A binder at this site has to cover exposed leucine, isoleucine and phenylalanine side chains, mostly on helices, while accommodating the polar and charged groups scattered among them. The target is the large ribosomal subunit protein uL10 from the Parcubacteria group, and the binder is a nanobody. All structures and binding effects here are computed, not measured, and may be mistaken.

Target sequence: MAITRQKKEEVVAKAQDIFAKAKTVVFANFKGLTVAEVSELRKTLRAQGVGYSVAKKTLLRRALLGTKIEGTLPALEGEIAIAHGEDELAPARELAVFIKKFSGHLAFVGGIFGGKFVDKAEITSISAIPGMETLRAQFVQLINSPIQRFAVVMSEIAKTKK

Starting nanobody: QVQLQESGGGLVQPGGSLRLSCIASGRTLINYLFGWFRQVPGKERTFVSGISWFVDLTYYVNSVKGRFTISRDRAKNTVYLQMNSLKPEDTAVYYCAALHVLTLRTYWGQGTQVTVSS

Numbering is sequential along each chain and follows no antibody scheme. Mutations are always in the nanobody, and each variant is built on and compared with the incumbent, the best design so far.

## Variant 1: L33Y

L33Y scores far below the starting design. In CDR1, L33 rests against target Q138 and F139, whereas the tyrosine variant cannot be placed on the target with confidence. A larger, rigid ring may not fit this space.

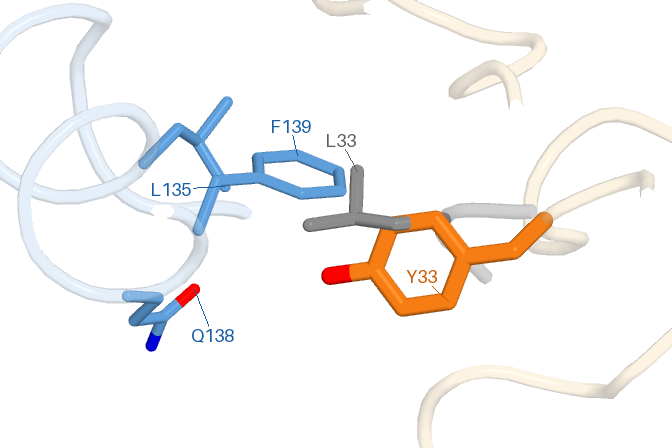
L33Y beside target L135, Q138 and F139, with the old side chain in gray, the new one in orange and target residues in blue. In every panel, a dashed line is a polar contact in that particular model; only those that persist from model to model count as bonds in the text.

## Variant 2: L57Q/Y59W

L57Q/Y59W is predicted to be deleterious. In CDR2, L57 lies across target M132, R136 and F139, and Y59 also meets F139. The variant has no reliable binding geometry. Added polarity at 57 or added bulk at 59 could be responsible.

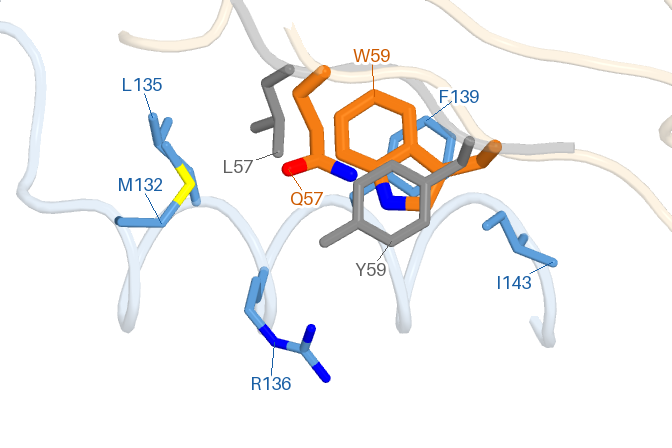
L57Q/Y59W with target M132, L135, R136, F139 and I143.

## Variant 3: L57E/V101E

L57E/V101E gives a predicted loss. It puts carboxylates at the hydrophobic L57 contact and at CDR3 residue V101, whose backbone hydrogen-bonds to target Q138. Glutamate at 57 could in principle pair with target R136, but no dependable complex emerges to support that.

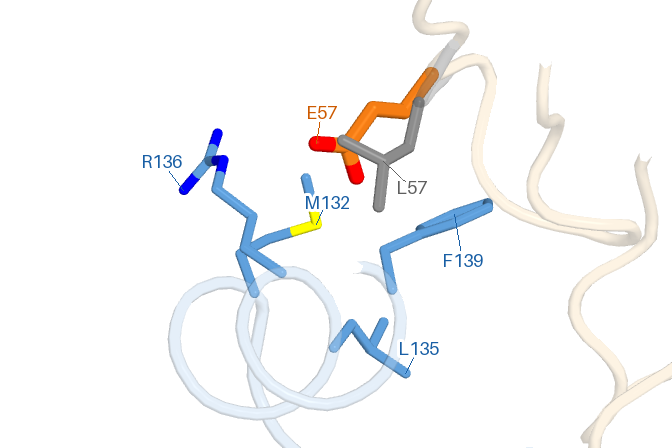
L57E near target M132, L135, R136 and F139, with the variant laid onto the earlier design's pose.

## Variant 4: L99V

L99V scores below the incumbent. L99, in CDR3, touches target Q138 and L142, and with valine the docking becomes uncertain. Both residues are hydrophobic, so the shorter reach or β-branched shape of valine is the likely problem.

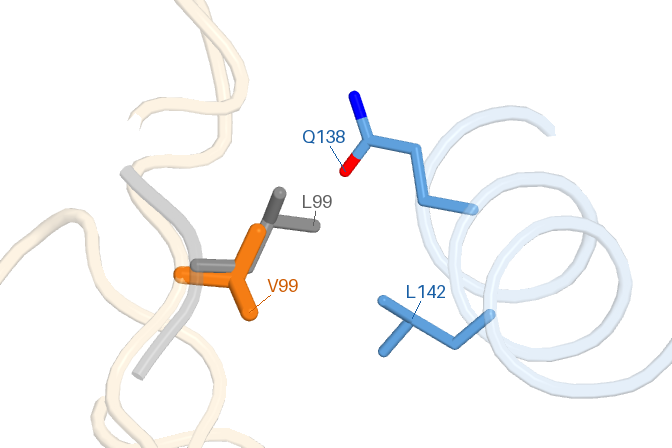
L99V with target Q138 and L142.

## Variant 5: F54N/A97G

F54N/A97G is predicted to be neutral and is not kept. F54, in CDR2, contacts target F113, I129 and L135, while asparagine retains only F113. Position 97 in CDR3 just grazes target L142 as either alanine or glycine. The aromatic ring at 54 appears dispensable, at least in this pairing.

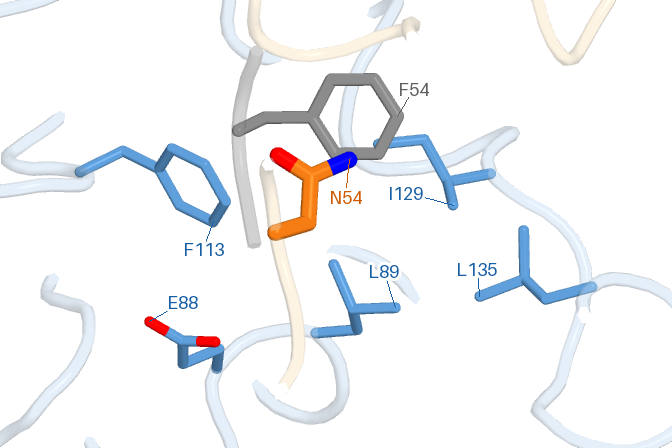
F54N with target E88, L89, F113, I129 and L135.

## Variant 6: D56H/V101K

D56H/V101K brings a large predicted loss. D56, in CDR2, sits at the fringe of target K23 and E88, and V101 supplies the backbone hydrogen bond to target Q138. The variant's placement is unresolved. Both charges tried at 101 accompany losses, although neither comes alone.

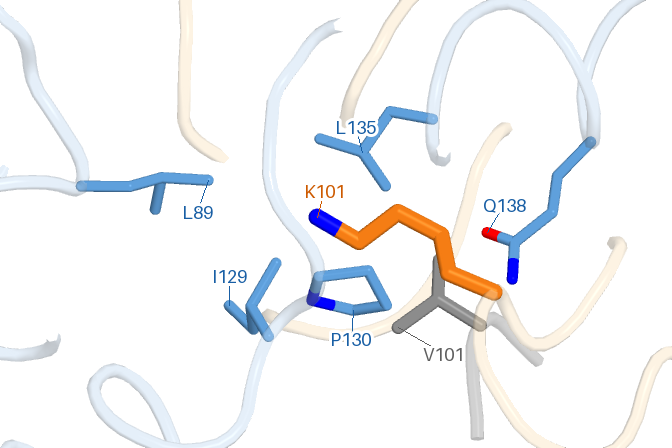
V101K near target I129, P130, L135 and Q138, with the variant laid onto the earlier design's pose.

## Variant 7: G35M/L104H

G35M/L104H scores level with the incumbent, which stays. Methionine in CDR1 turns a marginal approach to target L142 into a real contact. In CDR3, histidine meets target F150 where leucine met Q138, and framework W108 picks up target I147. These new contacts bring no net predicted benefit.

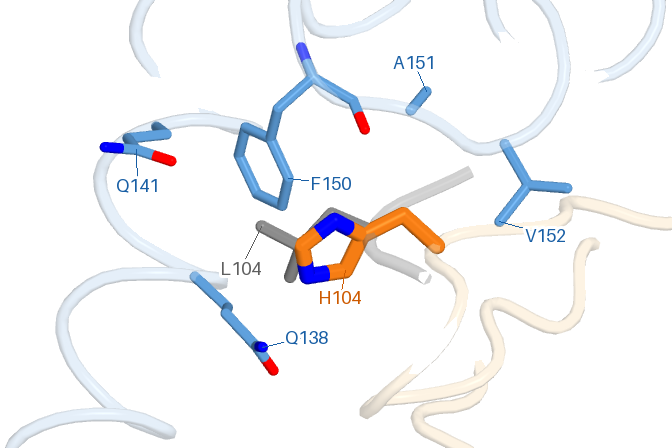
L104H with target Q138, Q141, F150, A151 and V152.

## Variant 8: L33E/L57V

L33E/L57V is predicted to be strongly deleterious. The two leucines both touch target F139, and with one charged and the other shortened, no trustworthy arrangement is found. Burying a carboxylate at 33 would be costly, but the valine may contribute too.

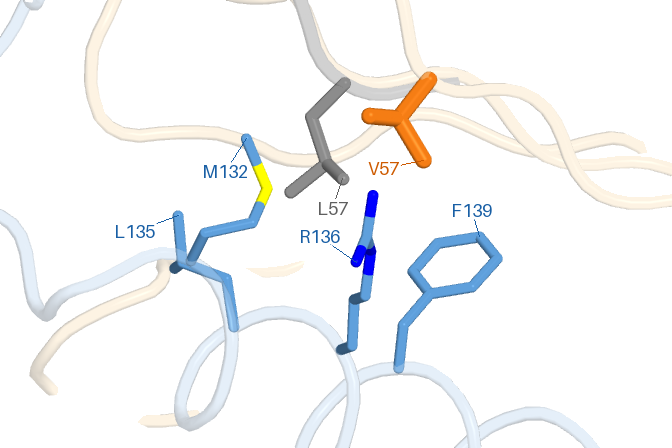
L57V with target M132, L135, R136 and F139.

## Variant 9: L33K/L57E

L33K/L57E also falls far below the incumbent. Both leucines around target F139 become charged, and the modelled complex is again unreliable. Aromatic, acidic and basic replacements at 33 all accompany large losses, suggesting a need for a medium-sized aliphatic side chain.

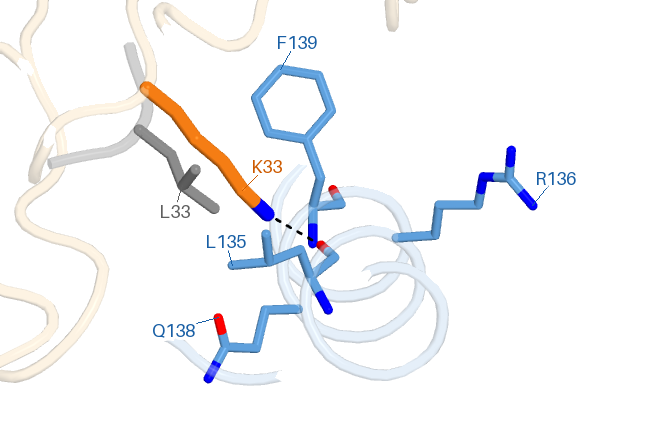
L33K with target L135, R136, Q138 and F139.

## Variant 10: N31Y

N31Y produces a large predicted gain and becomes the incumbent. N31, in CDR1, only brushes target S125 and I129. Tyrosine lies against both and hydrogen-bonds to the S125 backbone, while nanobody V101 adds a packing contact with target Q138. Tyrosine plausibly suits this spot because it combines a broad nonpolar face with a polar tip.

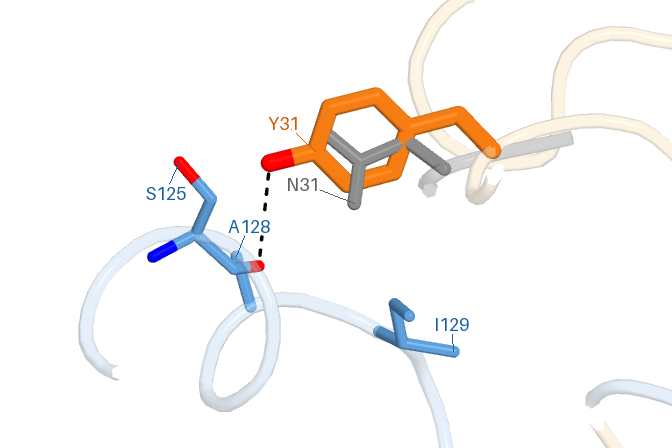
N31Y with target S125, A128 and I129.

## Variant 11: L102F/L104K

L102F/L104K scores below the new incumbent. Phenylalanine in CDR3 settles onto target A128 and P130, which leucine hardly reaches, and lysine keeps the contact with target Q138. However, nanobody V101 loses target P130, so the ring may be displacing a useful neighbor.

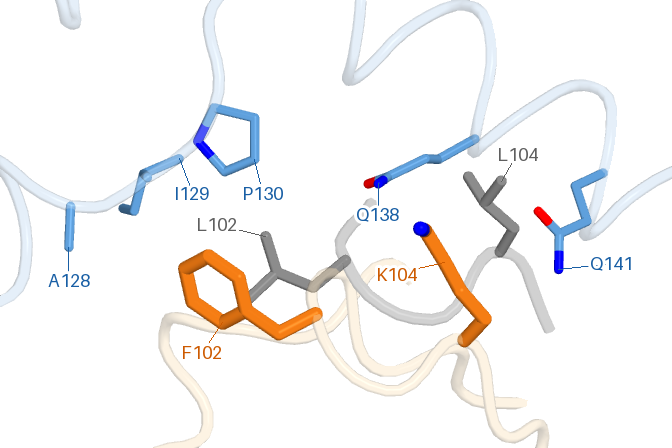
L102F/L104K with target A128, I129, P130, Q138 and Q141.

## Variant 12: L57G/L104R

With L57G/L104R, the predicted loss is large. Glycine removes the side chain covering target M132, R136 and F139, and arginine puts a charge beside target Q138. No credible docking remains. Every variant that replaces L57 fares worse, though each carries a second mutation.

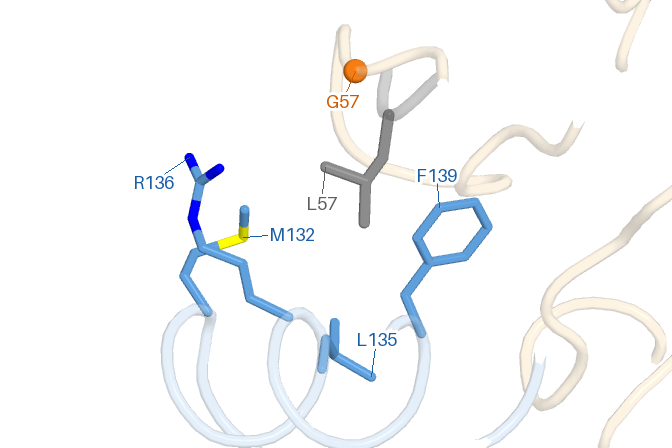
L57G with target M132, L135, R136 and F139.

## Variant 13: L104K

L104K alone is predicted to be neutral and is not carried forward. Leucine's contact with target Q138 gives way to a backbone hydrogen bond with target Q141. Since lysine is tolerated here, the loss in variant 11 points to L102F, by itself or in combination with the lysine.

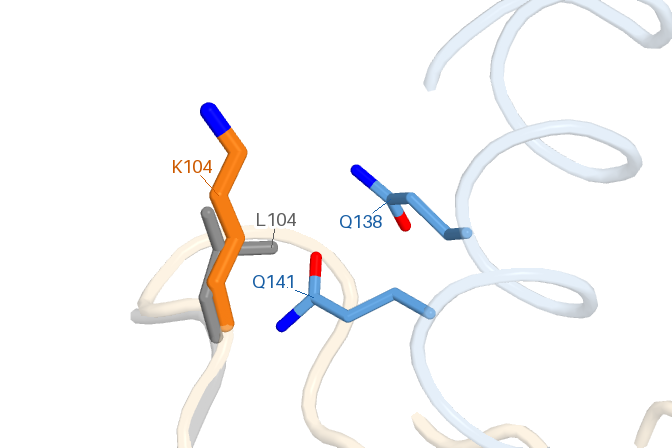
L104K with target Q138 and Q141.

## Variant 14: F54V/T106I

F54V/T106I is predicted to be beneficial and joins Y31 in the incumbent. By now F54 contacts only target F113, and valine does the same. In CDR3, T106 skims target L142 and S145, whereas isoleucine sits firmly on L142. Nanobody L99 also trades target Q138 for Q141. Better hydrophobic cover of L142 is a reasonable explanation, but neither mutation is tested alone.

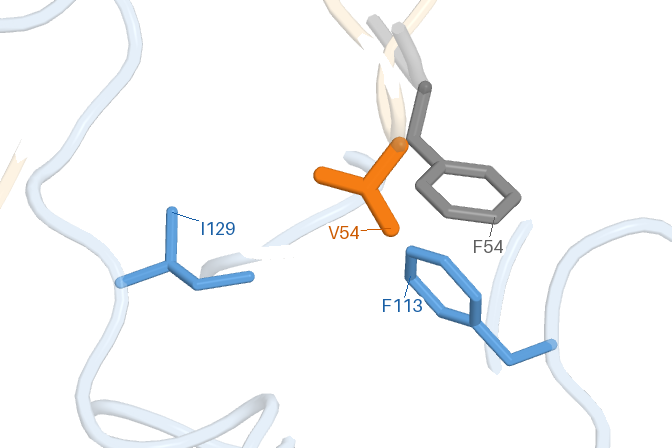
F54V with target F113 and I129.

## Variant 15: I51Y

I51Y scores far below the incumbent. This CDR2 position has only a glancing contact with target F139 before and after, so the contacts do not explain the result. Residue 51 usually faces into a nanobody's core, where tyrosine could disturb the loop's support.

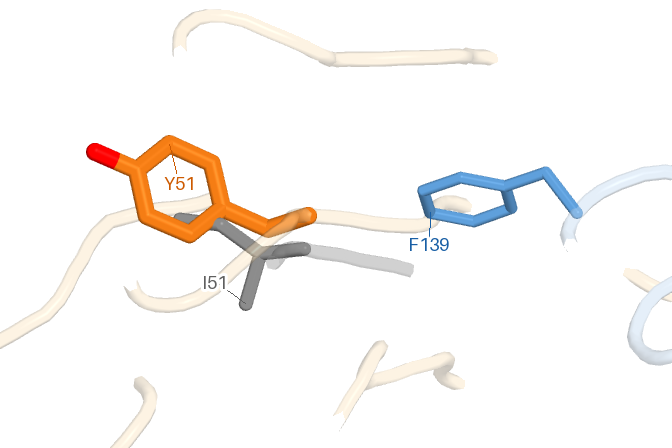
I51Y with target F139.

## Variant 16: V101Y/L102Q

A large predicted loss follows V101Y/L102Q. V101 nestles among target P130, L135 and Q138. Tyrosine keeps the backbone hydrogen bond to Q138, but its side chain lies on I129 and P130, and Q102 stays peripheral near target A128. Although nanobody L57 gains target L135, Y31 loses its hydrogen bond and its contacts with target A128 and I129. The two tyrosines may compete for space.

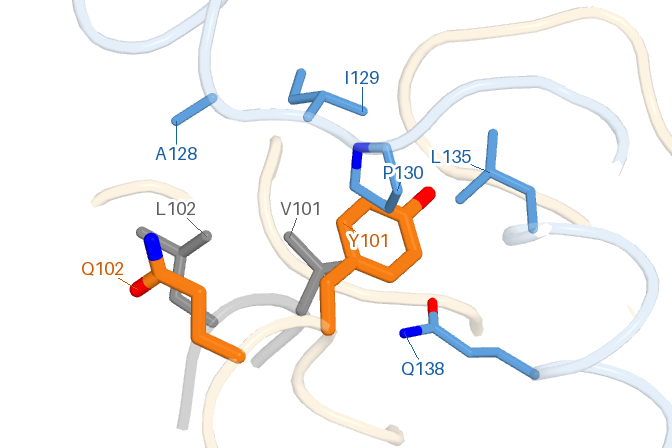
V101Y/L102Q with target A128, I129, P130, L135 and Q138.

## Variant 17: Y31L

Y31L is predicted to be strongly deleterious. Leucine still touches target S125 and I129 but gives up A128 and the hydrogen bond to the S125 backbone. Nearby nanobody residues rearrange: I30, V54 and L57 find new hydrophobic partners, I30 leaves target S125, and V55 and D56 lose target E88. With asparagine and leucine both far behind, this position seems to need tyrosine's combination of size and hydrogen bonding.

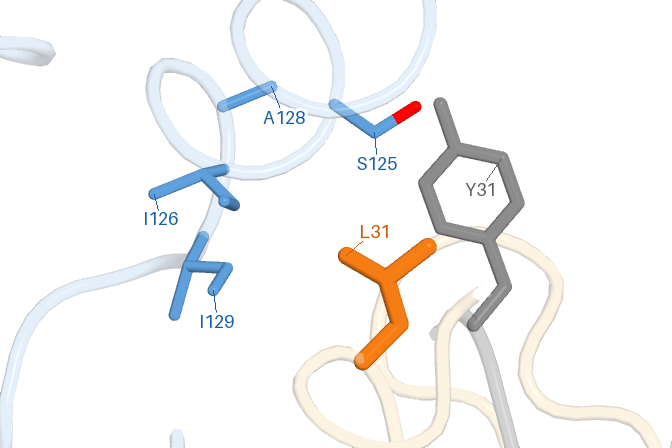
Y31L with target S125, I126, A128 and I129.

## Variant 18: Y59I/L99Q

Y59I/L99Q scores below the incumbent. Isoleucine keeps target F139, while glutamine keeps target L142 but drops Q141. The nanobody shifts, and framework F37 comes off target I143 and P146. Framework R45 exchanges target P146 for a backbone hydrogen bond with Q148, and nanobody F47 and L57 gain target F139 and L135, respectively. These additions apparently fail to offset the lost packing, and either mutation could cause the shift.

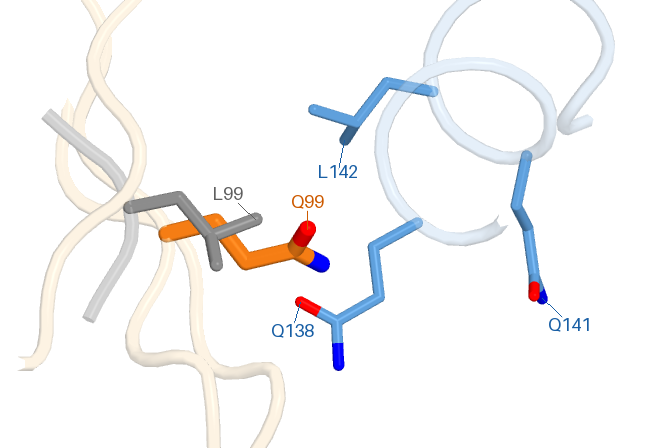
L99Q with target Q138, Q141 and L142.

## The resulting design

The best design is variant 14, carrying N31Y/F54V/T106I. It scores far above the start, and its interface is predicted with confidence.

Final nanobody: QVQLQESGGGLVQPGGSLRLSCIASGRTLIYYLFGWFRQVPGKERTFVSGISWVVDLTYYVNSVKGRFTISRDRAKNTVYLQMNSLKPEDTAVYYCAALHVLTLRIYWGQGTQVTVSS

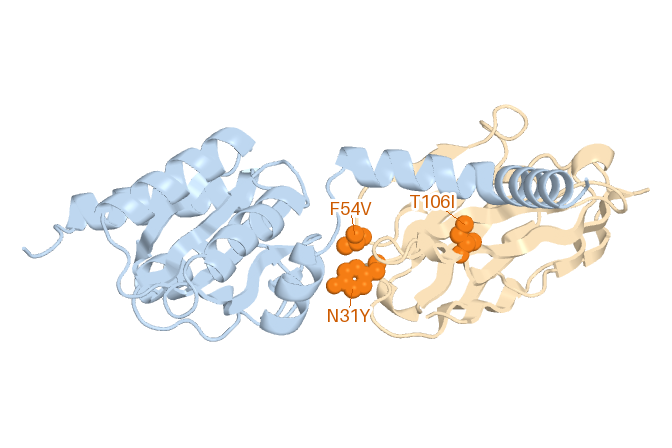
The whole final complex, with the target in pale blue, the nanobody in pale orange and side chains that differ from the start as orange spheres.

## What this target wants

The predictions favor close hydrophobic cover of the target's helical surface. Nanobody L33, L57 and Y59 surround target F139, while L99, I106 and F37 cover target L142. Framework F37, R45, F47 and W108 extend the interface over target I143 and P146, though they are never varied. Leucine is preferred at 33 and 99, where single mutations are deleterious, and probably at 57, where the evidence comes from pairs.

The clearest predicted gain comes from tyrosine at 31, which covers target S125, A128 and I129 and hydrogen-bonds to the backbone. Compact valine at 101 appears to leave it room while reaching target P130, L135 and Q138. Valine at 54 and isoleucine at 106 are favored together, and 104 tolerates lysine.

The predictions argue against tyrosine at 33 or 51 and, less directly, against charges at 33, 57 or 101 and aromatic rings at 101 or 102. A new contact is not enough on its own, especially when an established one is lost along the way.